# Side-chain changes in a minibinder against a bacterial phosphoesterase

The target, a bacterial phosphoesterase: MKIGILSDTHGLLRPEVFPALEGVEHILHAGDVGDPDILLALEALAPVTAVHGNTDGWEIRSRLPEAASVELEGLRFTVVHGHLASHGTTPRRLSRIFPGSDVVVFGHTHQPLLVETEPDTETDPDTEGPGVGGGEVRPRWFVNPGSCGPHRFRLPVSLVRAEIRKRRFFPELIHLVHPTVTESR

The starting design, a 67-residue minibinder: QSPLQAYSFEEFMDRFLAELLRRASDDDDDDDDDDDDELRFLYDRMLILLAFGREFGDNIRVYEYVQ

Structure prediction before any mutation:
């Protein structure tokens, strides 16, 4: 299963998003959408699981949850903007929004971050799948796709394309804007 | 496909701190309105990275794009 993960569009849906998400079967949006029409455009590509962020207005806040959970090919995803994390949100707290998450997707910082926890060990043989065998099993992945919206500071413009195979997650960070392109918005 | 580079937490933190120091050495008089927003992003990123270090130590791999 192929999926797209993006965040922090802030009212801009760049044309480069569409080829980057070609053939995906689900899209996750980690908030700060900015314009509800972005959700409509993304839904034309694939089903969208989205949350609101700290800059989203009443229309988006009334339509989207603060956090969402979805199961894709046997992996459980938590999607949350993470703006309430500025003083107190930790990997532990993010993991506990929905018990048994395999992948935690967040945004807010506009900085891409791909973290894989604890390498596979031979001493941990049997996994049922999310939320069964381990009680408080920590996620294997924490993913911030960065912002695919307006360019800010020295931050990249990016999203994540991922494949799910045999209940394993294989992310790829995609940069949408090349440094030699003189485009500012 | 672009190459992702895997870093230990310590290696990633060293890279992050080097970037902060480079930004500080380029800083002149900052009356730019974006300065407060950029400082907030850096602060939030540092808090998140410190939380990962506290929770996991060296039991994580941080993936970053090289070039």
């Amino acid at each position: 299963m192929k999926i797209g993960i993006l965040s922090d569009t802030h009212g801009l849906l760049r044309p480069e998003v569409f080829p980057a998400l070609e053939g995906v079967e689900h899209i996750l949006h980690a908030g700060d959408v900015g314009d509800p029409d972005i959700l409509l455009a993304l839904e034309a590509l694939a089903p969208v699981t989205a949350v609101h962020g700290n800059t989203d207005g009443w229309e988006i806040r009334s339509r989207l949850p603060e956090a969402a959970s979805v199961e894709l090919e046997g992996l459980r995803f938590t999607v949350v903007h993470g703006h309430l994390a500025s003083h107190g949100t930790t990997p532990r707290r993010l993991s506990r929004i929905f018990p048994g998450s395999d992948v935690v997707v967040f945004g807010h910082t506009h900085q891409p971050l791909l973290v894989e926890t604890e390498p596979d060990t031979e001493t941990d043989p049997d996994t049922e799948g999310p939320g069964v065998g381990g009680g408080e099993v920590r996620p294997r992945w924490f993913v911030n796709p960065g912002s695919c919206g307006p360019h800010r500071f020295r931050l990249p413009v990016s999203l994540v394309r991922a494949e799910i195979r045999k209940r394993r997650f294989f992310p790829e960070l995609i940069h949408l804007v090349h440094p030699t392109v003189t485009e500012s918005r | 496909q672009s190459p992702l580079q895997a870093y230990s937490f310590e290696e990633f933190m060293d890279r992050f701190l080097a970037e902060l120091l480079r930004r500080a050495s380029d800083d002149d008089d900052d009356d730019d309105d974006d300065d407060d927003d950029e400082l907030r992003f850096l602060y939030d990123r540092m808090l998140i990275l410190l939380a990962f270090g506290r929770e996991f130590g060296d039991n994580i791999r941080v993936y970053e794009y090289v070039q």

The binder laid its second helix across the target, with F41 against the target's T109, H110, R152 and F153, and F52 and F56 around the target's P91 and F142. Its second strand paired, backbone to backbone, with the target strand carrying L114 and E116.

All structures here were computed, so every effect on binding is a prediction, not a measurement. Each round was compared with the parent, the best design up to that point.

## Round 1: Y to L at position 65

Predicted binding was stronger, and this variant became the parent. On the binder's second strand, leucine packed against the target's L173 and H175 as tyrosine had, suggesting that this patch did not need a ring. Elsewhere, binder E38 gained a salt bridge to target R154, while binder F41 shifted its contacts.

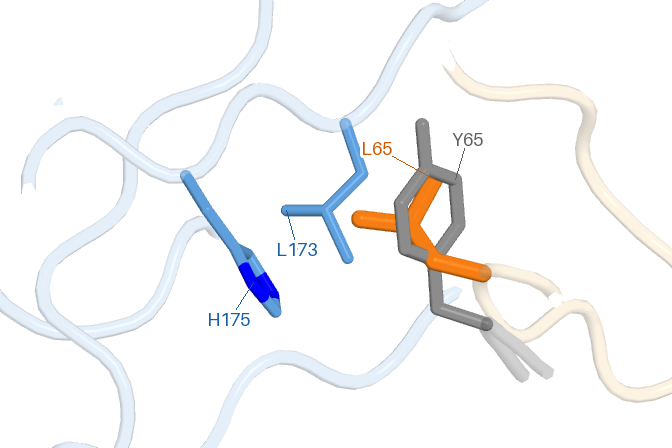
Y to L at position 65 beside target L173 and H175, with the old side chain gray, the new one orange and target residues blue. Dashes in these pictures mark polar contacts in a single prediction; the discussion ignores those that don't recur across predictions.

## Round 2: L to M at position 42, R to Q at 45, F to Y at 56

These changes in the second helix made a better predicted binder, and all were carried forward. Q45 still packed on target Q111, but traded arginine's hydrogen bonds to Q111 and the P112 backbone for one to target T109. Y56 kept the ring's contacts with target P91, T117, R138 and F142, while M42 only grazed target Q111. No single change could be credited.

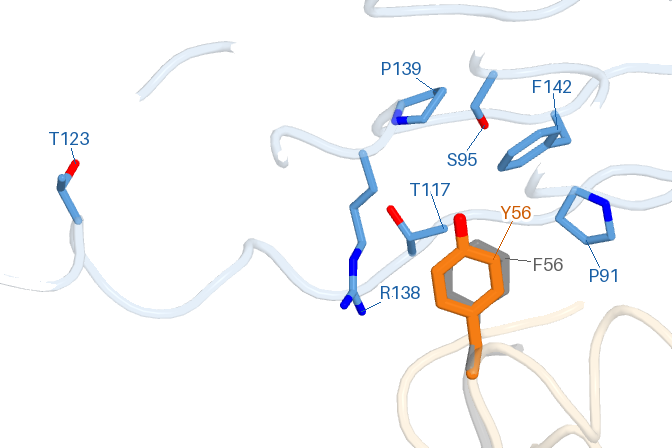
F to Y at position 56 among target P91, T117, R138 and F142.

## Round 3: L to I at position 4, F to K at 52, N to Y at 59

The variant was far less likely to bind, by the model, and had no reliable placement. In the parent, L4 had packed on target L114, and loop residue N59 had made a backbone hydrogen bond to target E118. F52 had rested against target P91, V115 and F142. Putting a charge into that nonpolar patch was a plausible cause, though not isolated.

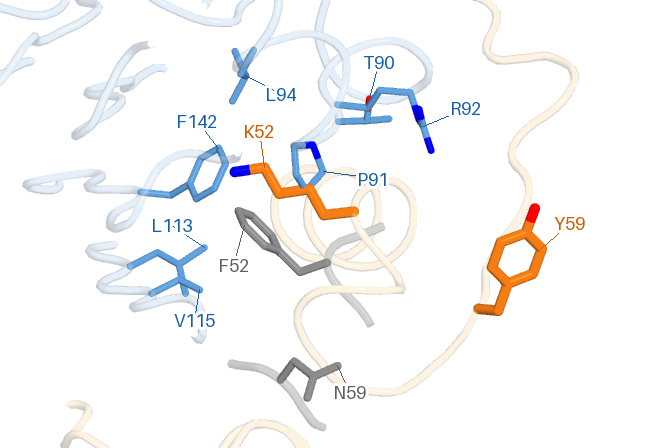
F to K at position 52 and N to Y at 59, laid onto the parent's pose, with target P91, V115 and F142.

## Round 4: E to F at position 38, Q to S at 45, E to N at 55

Predicted binding was much weaker, with no dependable pose. The changes removed both glutamates in the second helix that had formed salt bridges, E38 with target R154 and E55 with target R92. Serine may also have been too short to replace Q45 against target T109 and Q111.

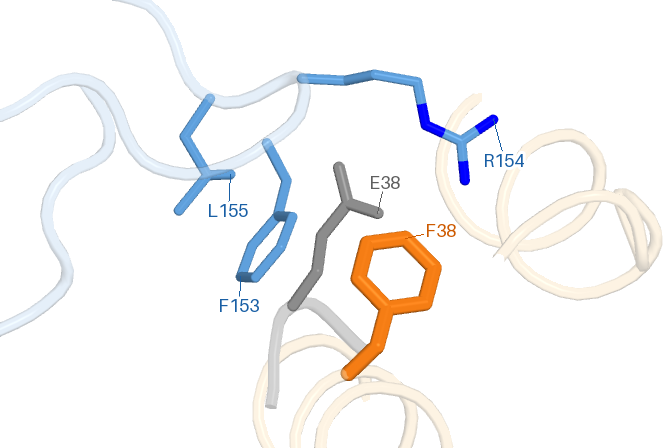
E to F at position 38, laid onto the parent's pose, near target F153, R154 and L155.

## Round 5: E to V at position 38, F to H at 41, Y to M at 63

The modelled interaction got much weaker. V38 packed on target L155 but lost the salt bridge to R154. The more polar H41 hydrogen-bonded to the target's H108 backbone but no longer packed on H110 or L155. On the second strand, M63 kept its backbone pairing and packing but lost the hydrogen bond to target E116. The losses evidently outweighed the new contacts.

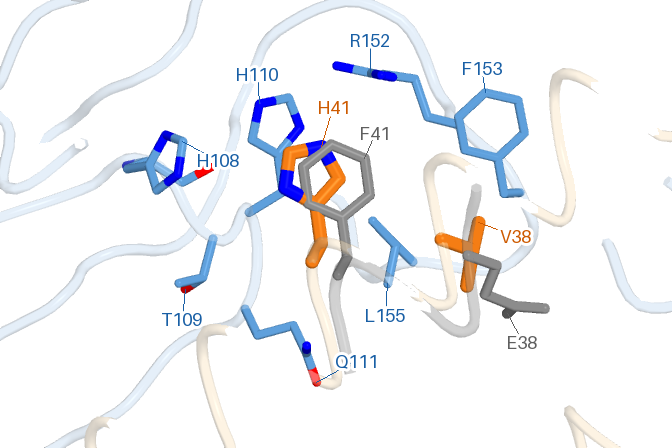
F to H at position 41 and E to V at 38, with target H108, T109, H110, F153 and L155.

## Round 6: A to V at position 51, F to Y at 52, E to T at 55, I to R at 60

This was a far poorer predicted binder, and its position on the target was uncertain. Valine added bulk where A51 had met target T90, and threonine could not supply the salt bridge to target R92. Y52 and R60 brought polar groups to sites that had packed on target V115. Crowding or buried polarity could have been responsible.

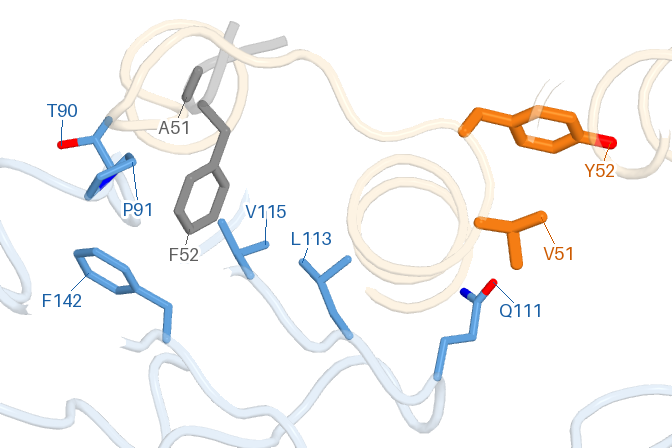
F to Y at position 52 and A to V at 51, laid onto the parent's pose, near target T90, P91, V115 and F142.

## Round 7: D to E at position 26, L to M at 47, V to I at 62, V to A at 66

The variant was superior by the score and became the parent. In a binder loop, E26 preserved aspartate's salt bridge to target R154. M47 lost leucine's contact with target S86, I62 still only brushed the target strand, and position 66 remained without a lasting contact. Binder I48 gained packing on target T89, but the contacts did not clearly explain the improvement.

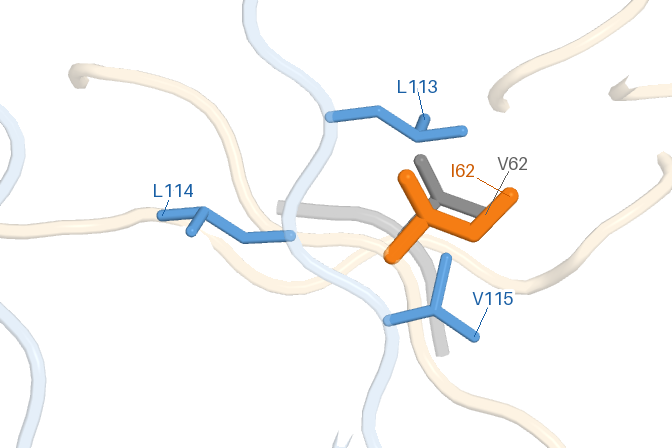
V to I at position 62 beside target L113, L114 and V115.

## Round 8: F to H at position 16, M to R at 42, I to S at 48, Y to L at 56

Predicted binding became far weaker. In the second helix, S48 exchanged packing on target T89 and F106 for a hydrogen bond to the T89 backbone, and L56 no longer packed on target R138. Positions 16 and 42 had been marginal contacts, but R42 now put positive charge near target R154, which lost its salt bridge to binder E26. Reduced packing and repulsion may both have contributed.

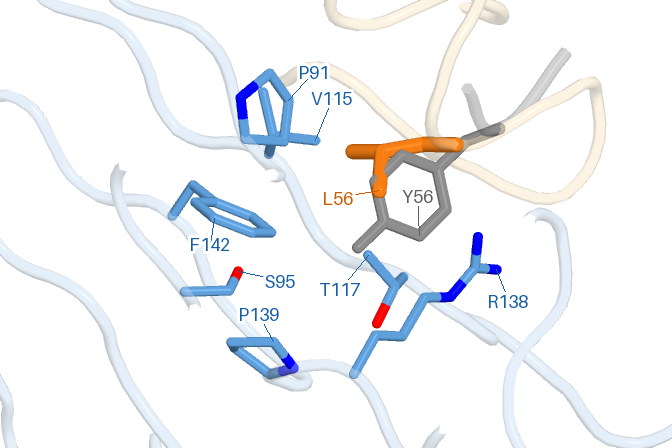
Y to L at position 56 among target P91, T117, R138 and F142.

## Round 9: L to F at position 20, D to A at 35, I to F at 60

Predicted binding was about the same, so the parent stayed. Helix positions 20 and 35 made no persistent target contact before or after. On the second strand, F60 kept target V115 but lost T117, suggesting some latitude in the shape of this nonpolar side chain.

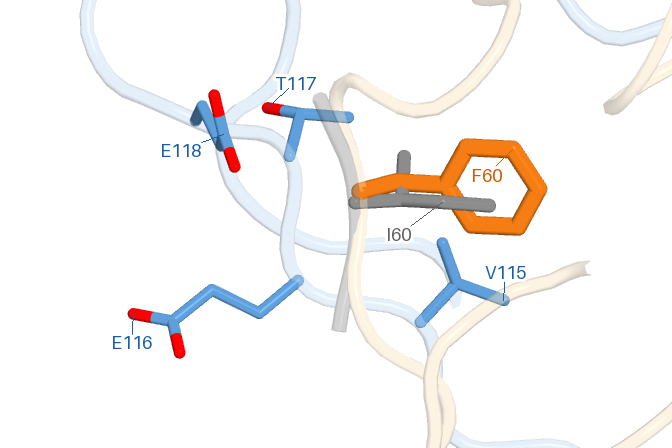
I to F at position 60 beside target V115 and T117.

## Round 10: D to I at position 37, M to R at 42, Q to D at 45, E to Q at 55

By the model, this variant was much less likely to bind, and no trustworthy pose emerged. Positions 37 and 42 had been peripheral. The shorter, charged D45 replaced the glutamine lying against target T109 and Q111, and Q55 removed the charge paired with target R92. Either loss could have mattered, as could the added arginine.

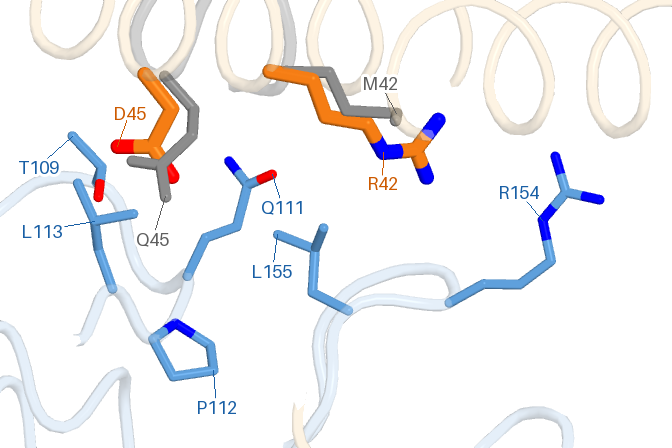
Q to D at position 45 and M to R at 42, laid onto the parent's pose, near target T109, Q111 and R154.

## Round 11: R to L at position 61

The modelled interaction was essentially unchanged, and the change was not kept. Leucine gave up the salt bridge to target E118, packed on target P119 and preserved the backbone hydrogen bond to target E116. The salt bridge therefore appeared replaceable.

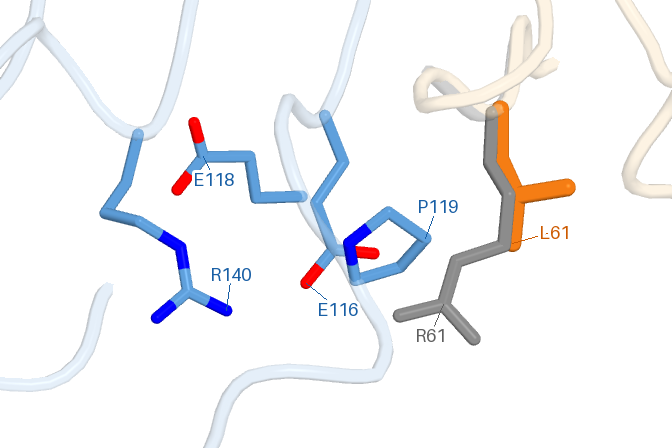
R to L at position 61 near target E116, E118 and P119.

## Round 12: R to A at position 23, Y to F at 56, I to V at 60, I to V at 62

The result was inferior to the parent by the score. In the first helix, A23 lost arginine's packing and backbone hydrogen bond with target R154, along with a close approach of like charges. F56 and V60 retained their target partners, and V62 packed on target V115. Position 23 showed the clearest loss, but was not tested alone.

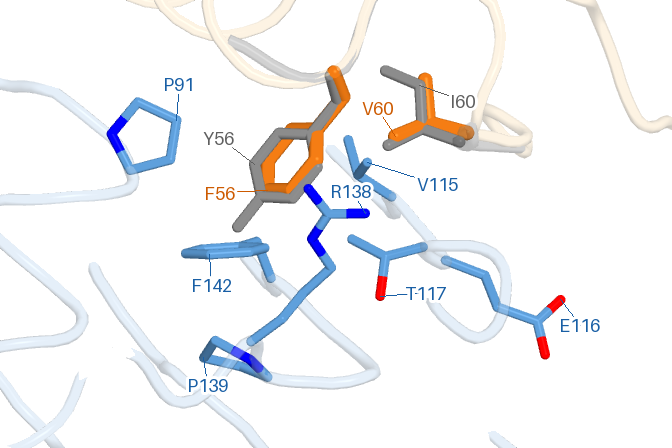
Y to F at position 56 and I to V at 60, with target P91, V115, T117 and F142.

## Round 13: L to A at position 4, E to N at 38, R to K at 61, L to Y at 65

This was a comparable predicted binder, and the parent was retained. A4 lost target L114, while N38 and K61 lost their salt bridges to target R154 and E118. Y65 packed on target E172 and L173 and hydrogen-bonded with P171 and H175, possibly offsetting those losses.

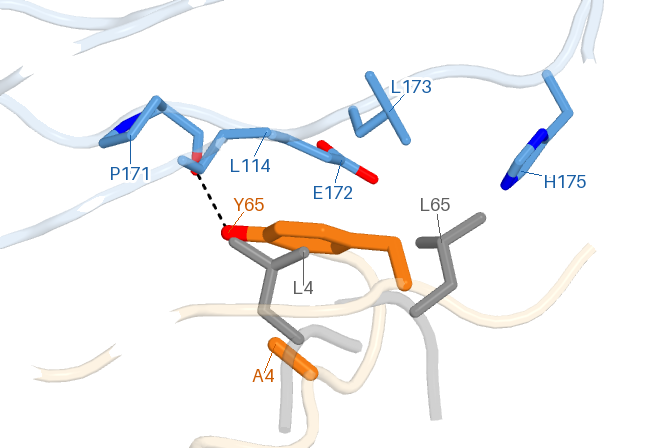
L to Y at position 65 and L to A at 4, with target L114, P171, L173 and H175.

## Round 14: E to Y at position 38

Predicted binding held about level, leaving the parent in place. Tyrosine packed on target F153 and L155 and gave up the salt bridge and hydrogen bond to R154. Losing this charge alone was thus unlikely to explain rounds 4 and 5.

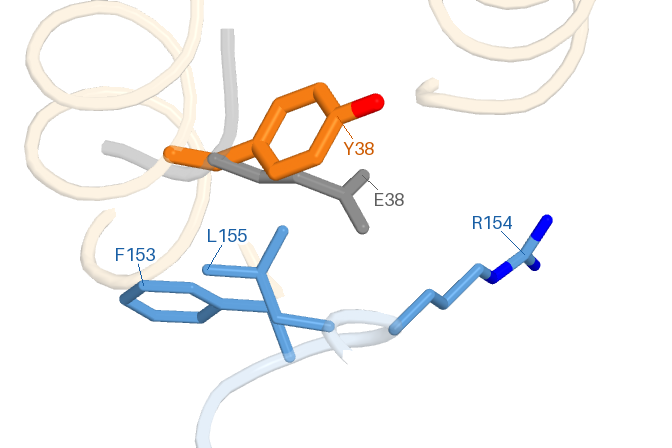
E to Y at position 38 beside target F153, R154 and L155.

## Round 15: E to R at position 38, F to Y at 41, Y to I at 56, R to N at 61

The variant was far inferior by the score. R38 made no lasting contact, perhaps repelled by target R154. Y41 kept only target T109, losing H110, Q111, F153 and L155, and I56 lost target P91 and R138. N61 preserved the strand pairing, so the damage probably lay along the helix.

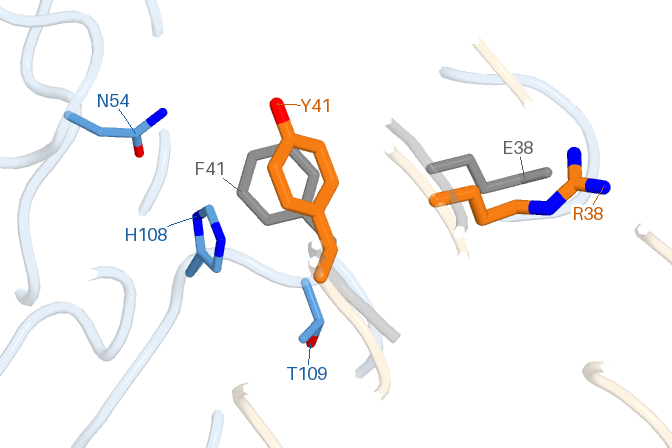
F to Y at position 41 and E to R at 38, with the parent laid onto the new pose, near target H108 and T109.

## The final design

The best design came from round 7 and carried the changes of rounds 1, 2 and 7: QSPLQAYSFEEFMDRFLAELLRRASEDDDDDDDDDDDELRFMYDQMMILLAFGREYGDNIRIYELAQ

It was a far better predicted binder than the start, with a confidently modelled interface.

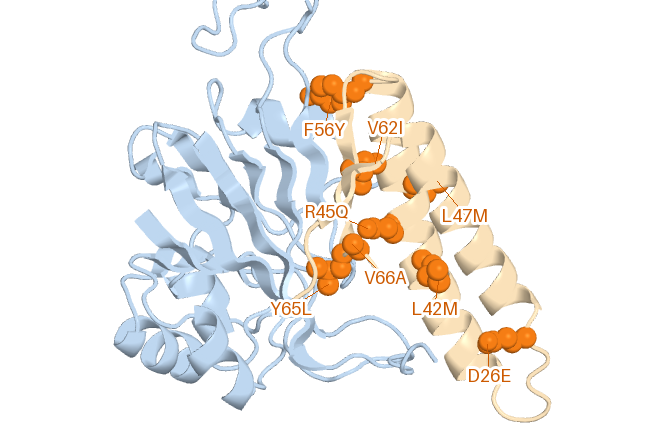
The final complex, with the target pale blue, the binder pale orange and side chains that differ from the start as orange spheres.

## What the target wants

The predictions favored a nonpolar helix face beside a paired strand. On the helix, that meant phenylalanine at 41 against target T109, H110, F153 and L155, isoleucine at 48 against F106, a small residue at 51, and aromatic rings at 52 and 56 around P91 and F142. The favored polar partners were Q45 for target T109, E55 for target R92, and R23 and an acidic residue at 26 for target R154.

On the strand, the predictions favored backbone pairing through 61 and 63, a nonpolar residue at 60, tyrosine at 63 for target E116, and leucine at 65, though tyrosine there was tolerated alongside other changes. Positions 38 and 61 could each trade a salt bridge for packing.

The changes to avoid were more polar side chains at 41, 48, 52 or 60, arginine at 38 or 42, and loss of the ring at 56 or the charge at 55. Each appeared only in combination with others, so its individual cost remained an inference.